# Substitutions in a minibinder against glycine cleavage system H protein

The target was glycine cleavage system H protein from the FCB group.

Target sequence: MSNVPEDLRYTDTHEWVKYLGDGEYMMGLTFYAQDQMGEIVMVEFPGLNEYGIGDVMGSLEAVKTAEDFYAPFDCRVARVNEALEDEPALINEDCYGRGWLVVVRTDDPSAFEGLKTAQEYSEFIGE

Starting binder sequence: GPLPPMTPEEFDRRVKALFAEHRRRFRALKEEQDARQLEAYRRNGGRPTPEARRIYREYLRAHARVRAELQRRAAALLDRYENQ

A model of the two together, with the target as the first chain:
Amino acid sequence: MSNVPEDLRYTDTHEWVKYLGDGEYMMGLTFYAQDQMGEIVMVEFPGLNEYGIGDVMGSLEAVKTAEDFYAPFDCRVARVNEALEDEPALINEDCYGRGWLVVVRTDDPSAFEGLKTAQEYSEFIGE
Amino acid sequence: GPLPPMTPEEFDRRVKALFAEHRRRFRALKEEQDARQLEAYRRNGGRPTPEARRIYREYLRAHARVRAELQRRAAALLDRYENQ
């Protein structure tokens, strides 16, 4: 399968989600999505607020295109990856690692279990 | 008349300048939205309100307009560089 890690969950809007423990979840952009965008030159982050599922949390800006990224479930933003202010291309270079976008908290862990598996996401992007 | 061909170095400078300009505009919009939303929450005991949601939607619309301008200018700059 083309760079879709088995241990993550995925959204219809091309975010990956990783459980960190203690009700915290890390989120970032999938390899598929960053590949489609090309080099990302700017990231706009959410505030440390509450978001409902599907709310716009921020944006990713490339020379050729721009995309929003969205709350994967009802959540509250705990922190953002401030390294991306100086090095937004980390999203292209290491989207599943150093290129993470936000960490969120939720009171409803079943929301995470409802996200797509790697296999479901691979089928969703036609891979 | 036609401008001289842009070097890769000049293209990089113009891309950086264009995005830096728009980063300042996005930041200003977000700061205003955060301040308005915080005030709305403070007036209502920290609870979400229709006013707070309206402020957020106004921000999203304003942000979308700035993004559209950035993307149009970025596309024009890229096209000029690639087809010179």
């Amino acid at each position: 399968m083309s760079n879709v890690p088995e241990d993550l969950r995925y959204t219809d809007t091309h975010e990956w989600v990783k459980y960190l423990g203690d009700g915290e979840y890390m989120m970032g952009l999938t390899f598929y999505a960053q590949d489609q965008m090309g080099e990302i030159v700017m990231v706009e982050f959410p505030g440390l607020n509450e978001y409902g599922i599907g709310d716009v949390m921020g944006s990713l800006e490339a020379v050729k295109t721009a995309e929003d990224f969205y709350a994967p479930f009802d959540c509250r933003v705990a922190r953002v990856n401030e390294a991306l202010e100086d090095e937004p291309a980390l999203i292209n270079e290491d989207c599943y690692g150093r290129g993470w976008l936000v960490v969120v908290r939720t009171d409803d862990p079943s929301a995470f279990e409802g996200l797509k598996t790697a296999q479901e996401y691979s089928e969703f992007i036609g891979e | 008349g036609p401008l001289p061909p842009m070097t890769p170095e000049e293209f990089d400078r113009r891309v950086k300048a264009l995005f830096a300009e728009h980063r300042r505009r996005f930041r200003a919009l977000k700061e205003e939205q955060d301040a308005r939303q915080l005030e709305a929450y403070r007036r209502n005991g920290g609870r979400p309100t229709p006013e707070a949601r309206r402020i957020y939607r106004e921000y999203l619309r304003a942000h979308a307009r700035v993004r559209a301008e950035l993307q149009r200018r970025a596309a024009a700059l890229l096209d000029r560089y690639e087809n010179q």

All structures and binding effects described here were predicted by computation, and none was measured.

## 1. p.Arg67Ala

Introducing p.Arg67Ala lowered predicted binding relative to the starting design, the first incumbent. In binder helix 2, Arg67 had formed salt bridges with target Glu61 and Asp68 and rested against target Ala66. Alanine offered neither the charge nor the reach for this acidic patch, which probably explained why the design could not be placed reliably on the target.

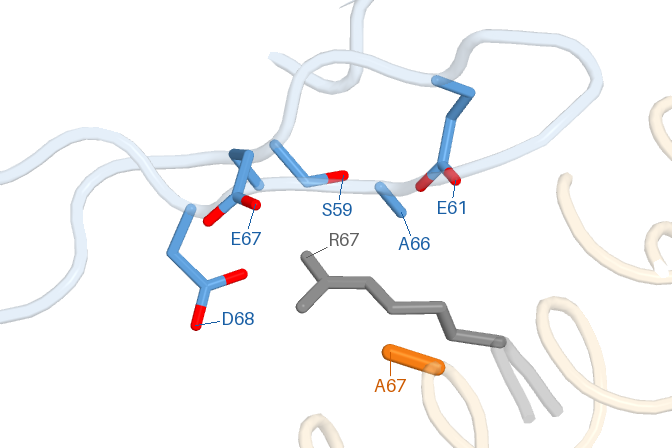
The p.Arg67Ala site near target Glu61, Ala66 and Asp68, with the old side chain gray, the new one orange and target residues blue. Dashes in these pictures mark polar contacts in a single prediction; a bond that most other predictions lack is treated as absent in the text.

## 2. p.Ala75Pro

The effect of p.Ala75Pro on predicted binding was neutral, and the incumbent stayed. Ala75, in binder helix 2, had made no consistent target contact, whereas proline touched target Lys64. Elsewhere, binder Gln33 gained a hydrogen bond to the backbone of target Gly47, and binder Tyr56 met target Gly47 and Leu48. Proline's tendency to distort helices may have offset these additions.

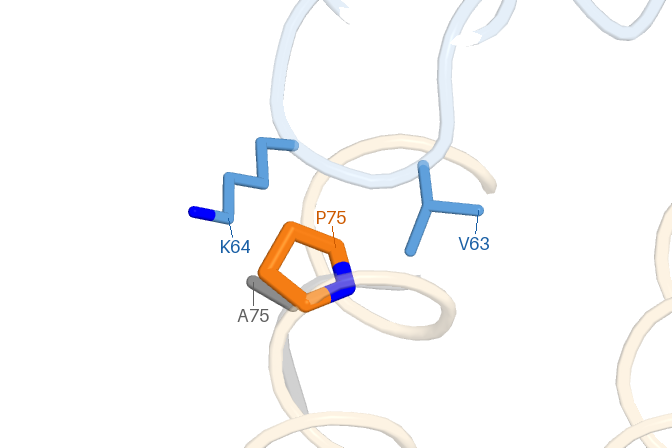
The p.Ala75Pro site with target Val63 and Lys64.

## 3. p.Phe19Trp

Carrying p.Phe19Trp, the binder was predicted to bind worse than the incumbent. Phe19, in binder helix 1, had nestled against target Val41, Met42, Glu61 and Ala62, a largely nonpolar surface suited to a phenyl ring. With tryptophan, the binding arrangement became uncertain, perhaps because the larger indole did not fit the same space.

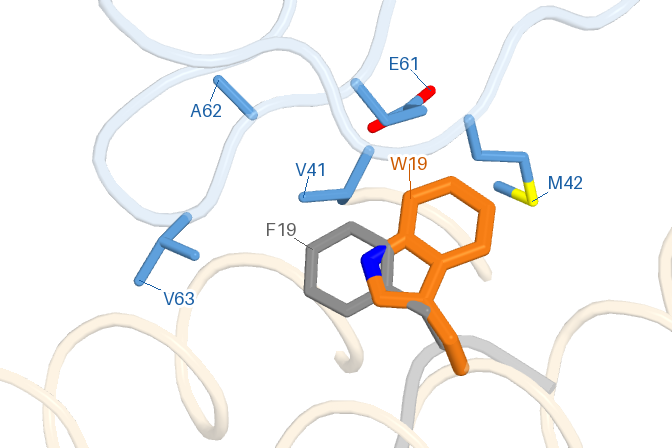
The p.Phe19Trp variant laid onto the earlier design's pose, with target Val41, Met42, Glu61 and Ala62.

## 4. p.His63Glu

With p.His63Glu, modelled binding deteriorated against the incumbent. His63, in binder helix 2, had lain against target Glu44 and hydrogen-bonded to it. The substitution put a negative charge beside that carboxylate, and repulsion was a likely reason that no dependable complex emerged.

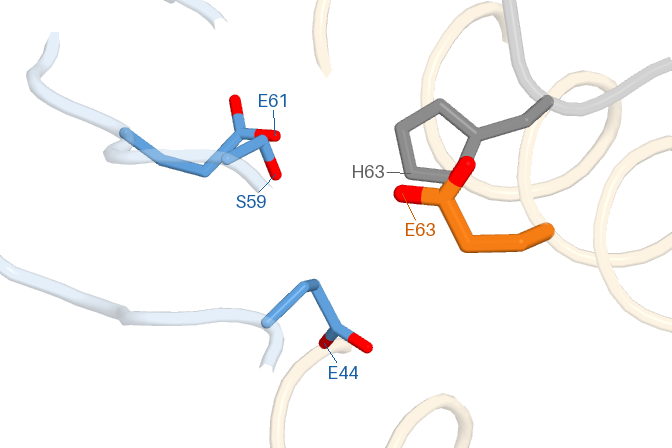
The p.His63Glu site with target Glu44, Ser59 and Glu61.

## 5. p.Phe26Met

The predicted outcome for p.Phe26Met, compared with the incumbent, was a loss. The ring of Phe26, in binder helix 1, had covered target Met42 and Glu44. Methionine preserved hydrophobicity, yet the binder's position became doubtful, suggesting that a broad, rigid face served this surface better than a flexible chain.

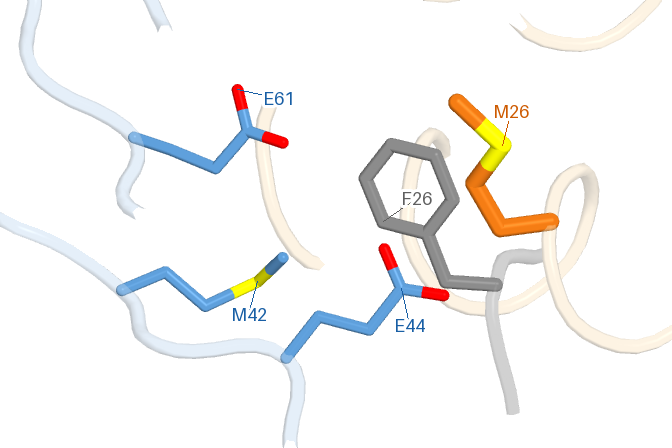
The p.Phe26Met site with target Met42, Glu44 and Glu61.

## 6. p.Arg23Val

Introducing p.Arg23Val weakened predicted binding. Arg23, in binder helix 1, had leaned on target Met42, a contact that arginine's long aliphatic stem can provide. The valine design had no trustworthy placement. Valine is short, uncharged and branched close to the backbone, a shape helices disfavor, and any of these properties could have contributed.

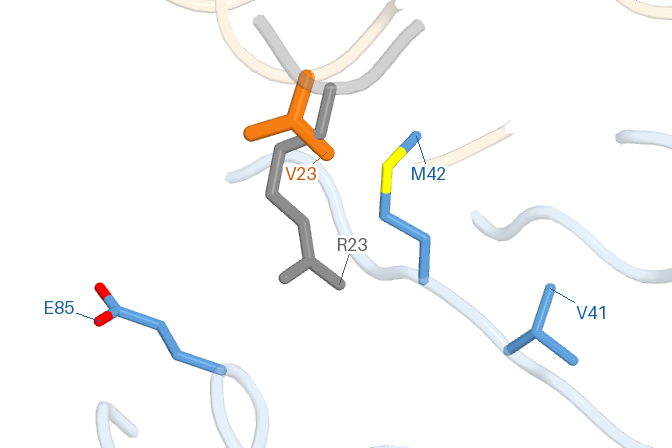
The p.Arg23Val site with target Val41, Met42 and Glu85.

## 7. p.Arg67Asn

The effect of p.Arg67Asn on computed binding was detrimental. Asparagine could donate hydrogen bonds, but it was too short and lacked the charge to reproduce the salt bridges from binder Arg67 to target Glu61 and Asp68. As with alanine, the complex was poorly defined, so polarity alone appeared insufficient.

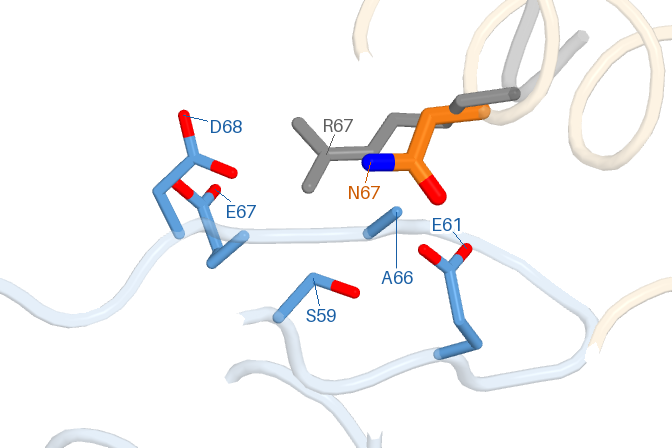
The p.Arg67Asn variant laid onto the earlier design's pose, with target Glu61, Ala66 and Asp68.

## 8. p.Phe19Leu

With p.Phe19Leu, the binder was expected to bind less well than the incumbent. Leucine replaced the binder's ring over target Val41, Met42, Glu61 and Ala62 with a smaller aliphatic group, and no convincing arrangement was found. Since a larger and a smaller hydrophobe had both fared worse, the site seemed to select for phenylalanine's shape.

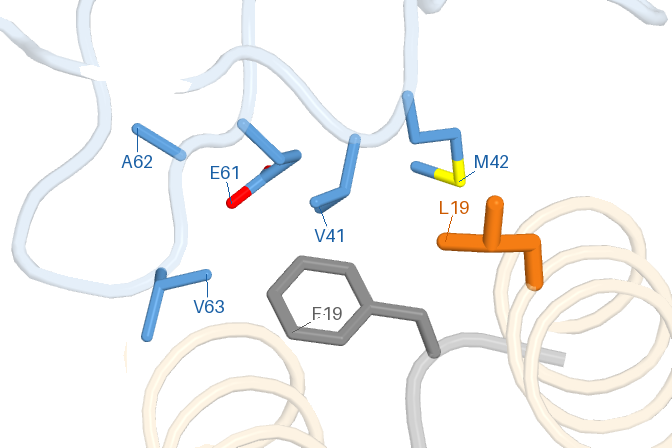
The p.Phe19Leu site with target Val41, Met42, Glu61 and Ala62.

## 9. p.Gln71Arg

With p.Gln71Arg, predicted binding improved, and this design became the incumbent. Gln71, in binder helix 2, had hydrogen-bonded to target Glu61 and touched Ala66. Arginine formed a salt bridge with Glu61, hydrogen-bonded to the backbone of target Ala62 and Val63, and lay along Thr65 and Ala66. Its guanidinium group could thus engage both a carboxylate and the adjoining loop, apparently outweighing a lost contact between binder Leu60 and target Val56.

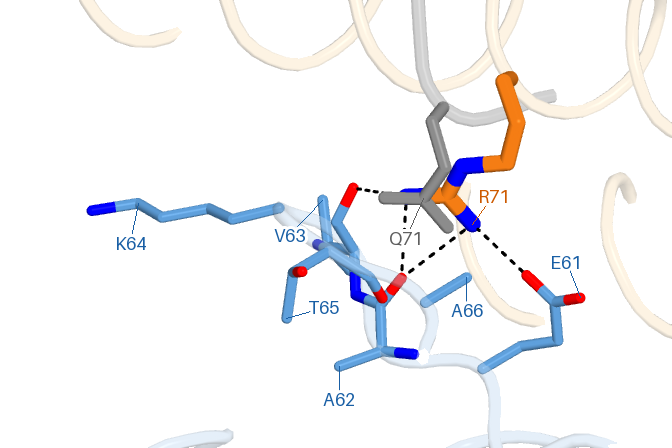
The p.Gln71Arg site with target Glu61, Ala62, Val63, Thr65 and Ala66.

## 10. p.Arg67Glu

For p.Arg67Glu, the predicted outcome against the new incumbent was a large loss. Binder Arg67 had still been bridging target Glu61 and Asp68, whereas the glutamate design could not be positioned with any certainty. The neutral replacements had only removed an attraction; charge reversal presumably added repulsion.

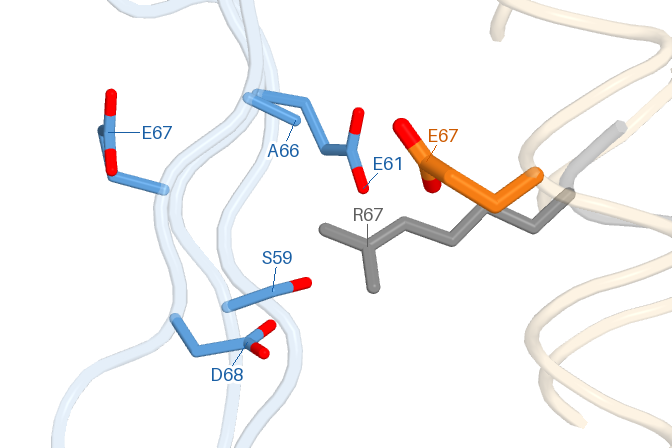
The p.Arg67Glu site with target Glu61, Ala66 and Asp68.

## 11. p.Phe11Ile

Introducing p.Phe11Ile reduced modelled binding. Phe11, in binder helix 1, had only grazed target Val63, and isoleucine made no lasting contact with the target. So marginal a contact did not readily explain the decline, although the ring may also have supported the binder's own fold.

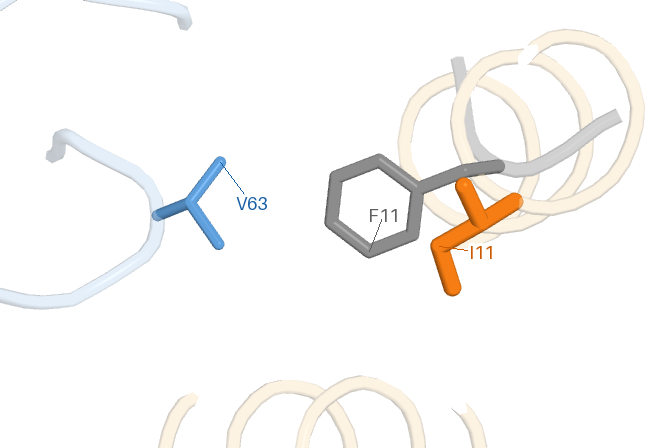
The p.Phe11Ile site with target Val63.

## 12. p.Arg23Ile

The effect of p.Arg23Ile on predicted binding was unfavorable. Isoleucine kept the contact that binder Arg23 had made with target Met42, but nearby binder Phe26 lost touch with target Glu44. Together with the valine result, this suggested that reaching Met42 was not enough, and that arginine's charge or unbranched stem also mattered.

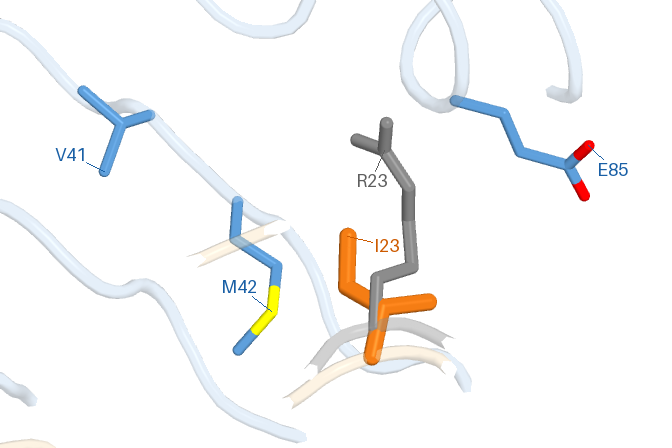
The p.Arg23Ile site with target Val41, Met42 and Glu85.

## 13. p.Val15Asp

Carrying p.Val15Asp, the binder was predicted to bind far worse than the incumbent. Val15, in binder helix 1, had made a hydrophobic contact with target Val63. The aspartate design had no credible bound arrangement, probably because a carboxylate is costly to shield from water against a nonpolar partner.

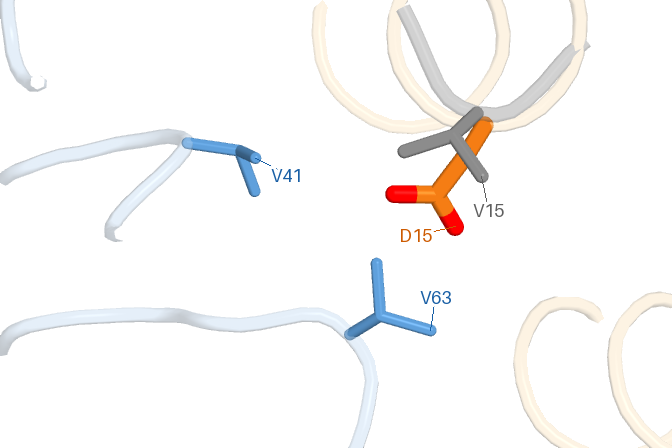
The p.Val15Asp variant laid onto the earlier design's pose, with target Val41 and Val63.

## 14. p.Val15Ala

With p.Val15Ala, computed binding fell below that of the incumbent. Alanine only brushed target Val63, which binder Val15 had contacted more fully. The penalty was smaller than with aspartate, consistent with a site that needed nonpolar bulk and tolerated a gap better than a charge.

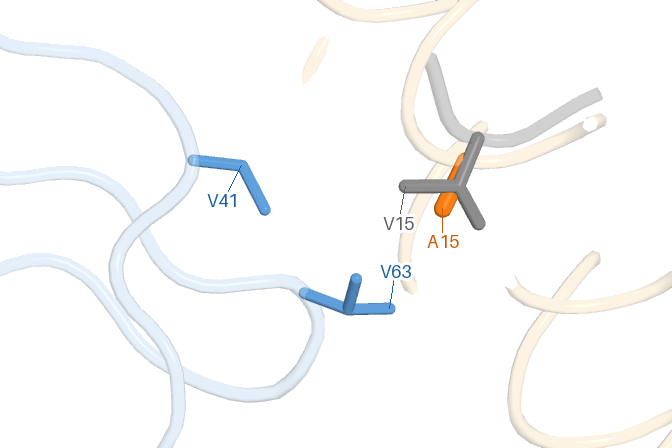
The p.Val15Ala site with target Val41 and Val63.

## 15. p.Gln37Val

The predicted outcome for p.Gln37Val was a large gain, and the design became the incumbent, with Arg71 retained. Gln37, in binder helix 1, had made no persistent target contact, whereas valine sat against target Leu48. Binder Lys30 also gained a hydrogen bond to the backbone of target Phe45, and binder Lys30 and Asp34 both met target Gly47. The hydrophobic pairing appeared to seat this stretch of helix against the target loop.

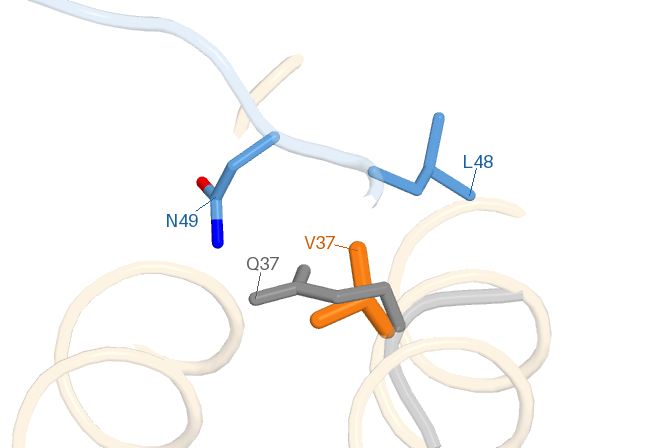
The p.Gln37Val site, with the old binder laid onto the new pose beside target Leu48 and Asn49.

## 16. p.Gln33His

Introducing p.Gln33His left predicted binding about level, and the incumbent was kept. Gln33, in binder helix 1, had hydrogen-bonded to the backbone of target Leu48. Histidine instead touched target Gly47 and hydrogen-bonded to target Asn49, while binder Tyr56 lost its contact with Asn49. The exchange seemed roughly even.

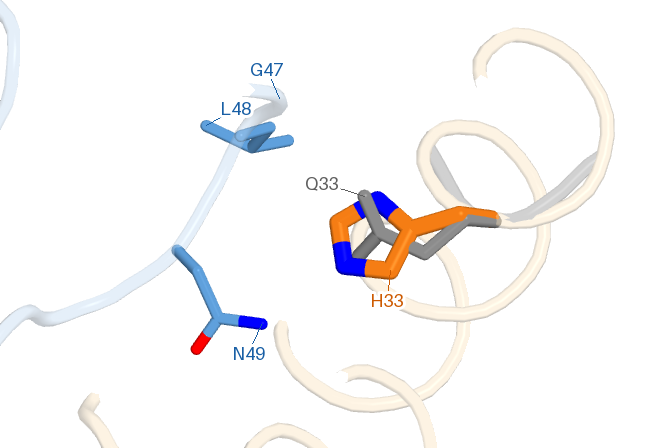
The p.Gln33His site with target Gly47, Leu48 and Asn49.

## 17. p.Arg71Leu

The effect of p.Arg71Leu on modelled binding was adverse. Leucine preserved the contacts of binder Arg71 with target Thr65 and Ala66, but gave up the salt bridge to Glu61 and the hydrogen bonds to the backbone of Ala62, Val63 and Thr65. Binder Arg67 also went from a salt bridge with target Glu61 to simple contact. Arginine's advantage therefore seemed to lie in its charged head.

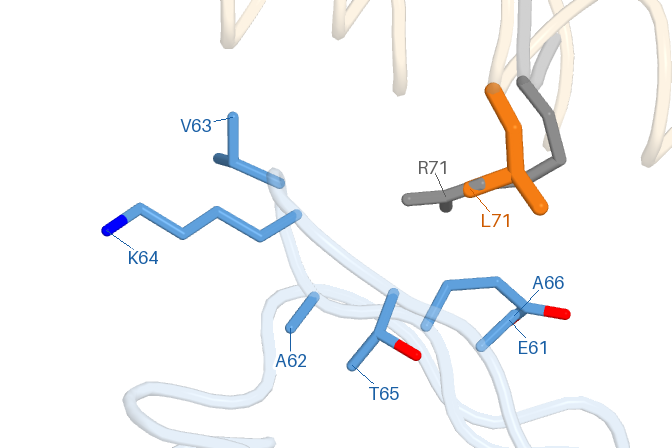
The p.Arg71Leu site with target Glu61, Ala62, Val63, Thr65 and Ala66.

## 18. p.His63Arg

Carrying p.His63Arg, the binder was expected to bind much like the incumbent, which remained in place. Binder His63 by then only skimmed target Glu44 and Ser59. Arginine formed salt bridges with target Glu44 and Asp68, and binder Arg67 gained a hydrogen bond to target Ser59, but binder Lys30 lost its bond to the target Phe45 backbone. This acidic area apparently accepted a positive charge, unlike the earlier negative one, without a net benefit.

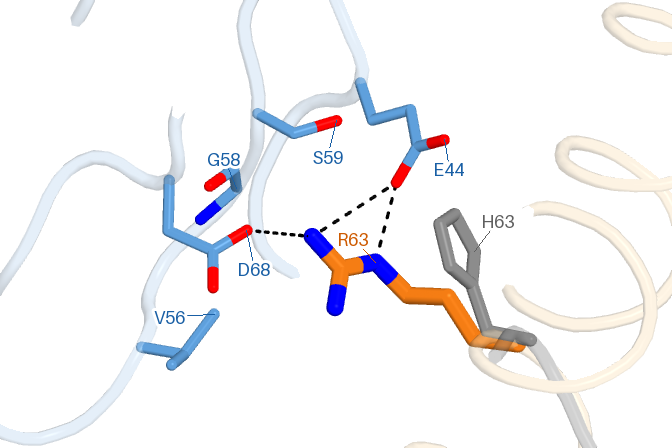
The p.His63Arg site with target Glu44, Ser59 and Asp68.

## 19. p.Pro48Tyr

With p.Pro48Tyr, predicted binding held steady, and the substitution was not carried forward. Pro48, in the loop between the binder's helices, had touched target Glu50. Tyrosine kept that contact and also lay against and hydrogen-bonded to target Asn49. Binder Tyr41 moved its hydrogen bond from the backbone of target Glu50 to the side chain, binder Tyr56 gained one to target Tyr51, and the backbone of binder Ala52 lost one to target Asn49. These changes appeared to cancel.

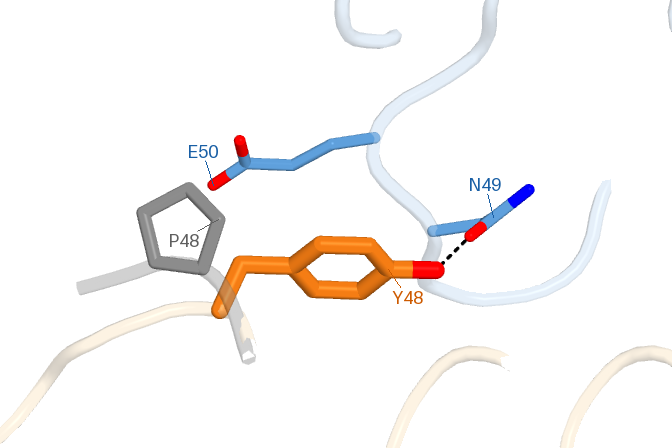
The p.Pro48Tyr site with target Asn49 and Glu50.

## The final design and the target's preferences

The best design combined p.Gln37Val and p.Gln71Arg. It was predicted to bind far better than the starting design, through a confidently modelled interface.

Final binder sequence: GPLPPMTPEEFDRRVKALFAEHRRRFRALKEEQDARVLEAYRRNGGRPTPEARRIYREYLRAHARVRAELRRRAAALLDRYENQ

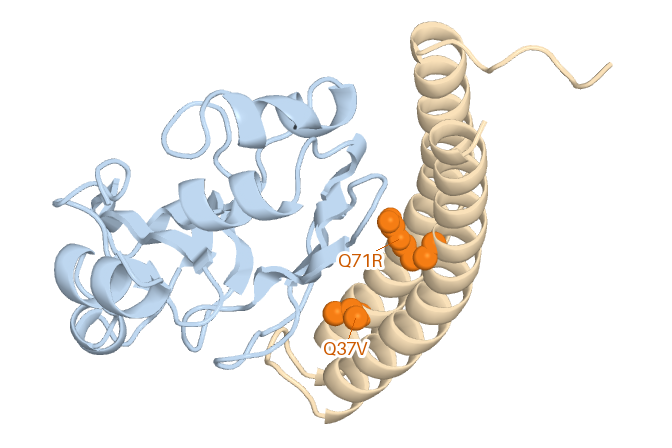
The whole final complex, with the target pale blue, the binder pale orange and side chains that differ from the start as orange spheres.

At the target's acidic patch, the predictions favored long, positively charged side chains: binder Arg67 for target Glu61 and Asp68, and binder Arg71 for Glu61 and the neighboring loop backbone. Around target Met42 and Val63, they favored closely matched shapes, with phenylalanine at binder positions 19 and 26, arginine at 23 and valine at 15. Phenylalanine was also preferred at binder position 11.

Target Leu48 offered a further hydrophobic anchor, met by binder Val37 alongside Leu38 and Tyr41. Binder Arg53 paired with target Asp55, and binder Tyr56 and Leu60 engaged target Val56, although of these only Val37 was tested by substitution.

The predictions disfavored acidic residues at binder positions 15, 63 and 67, neutral replacements for the arginines at 23, 67 and 71, and changes of size at 19. Added or rearranged contacts at binder positions 33, 48, 63 and 75 were tolerated but brought no clear predicted gain.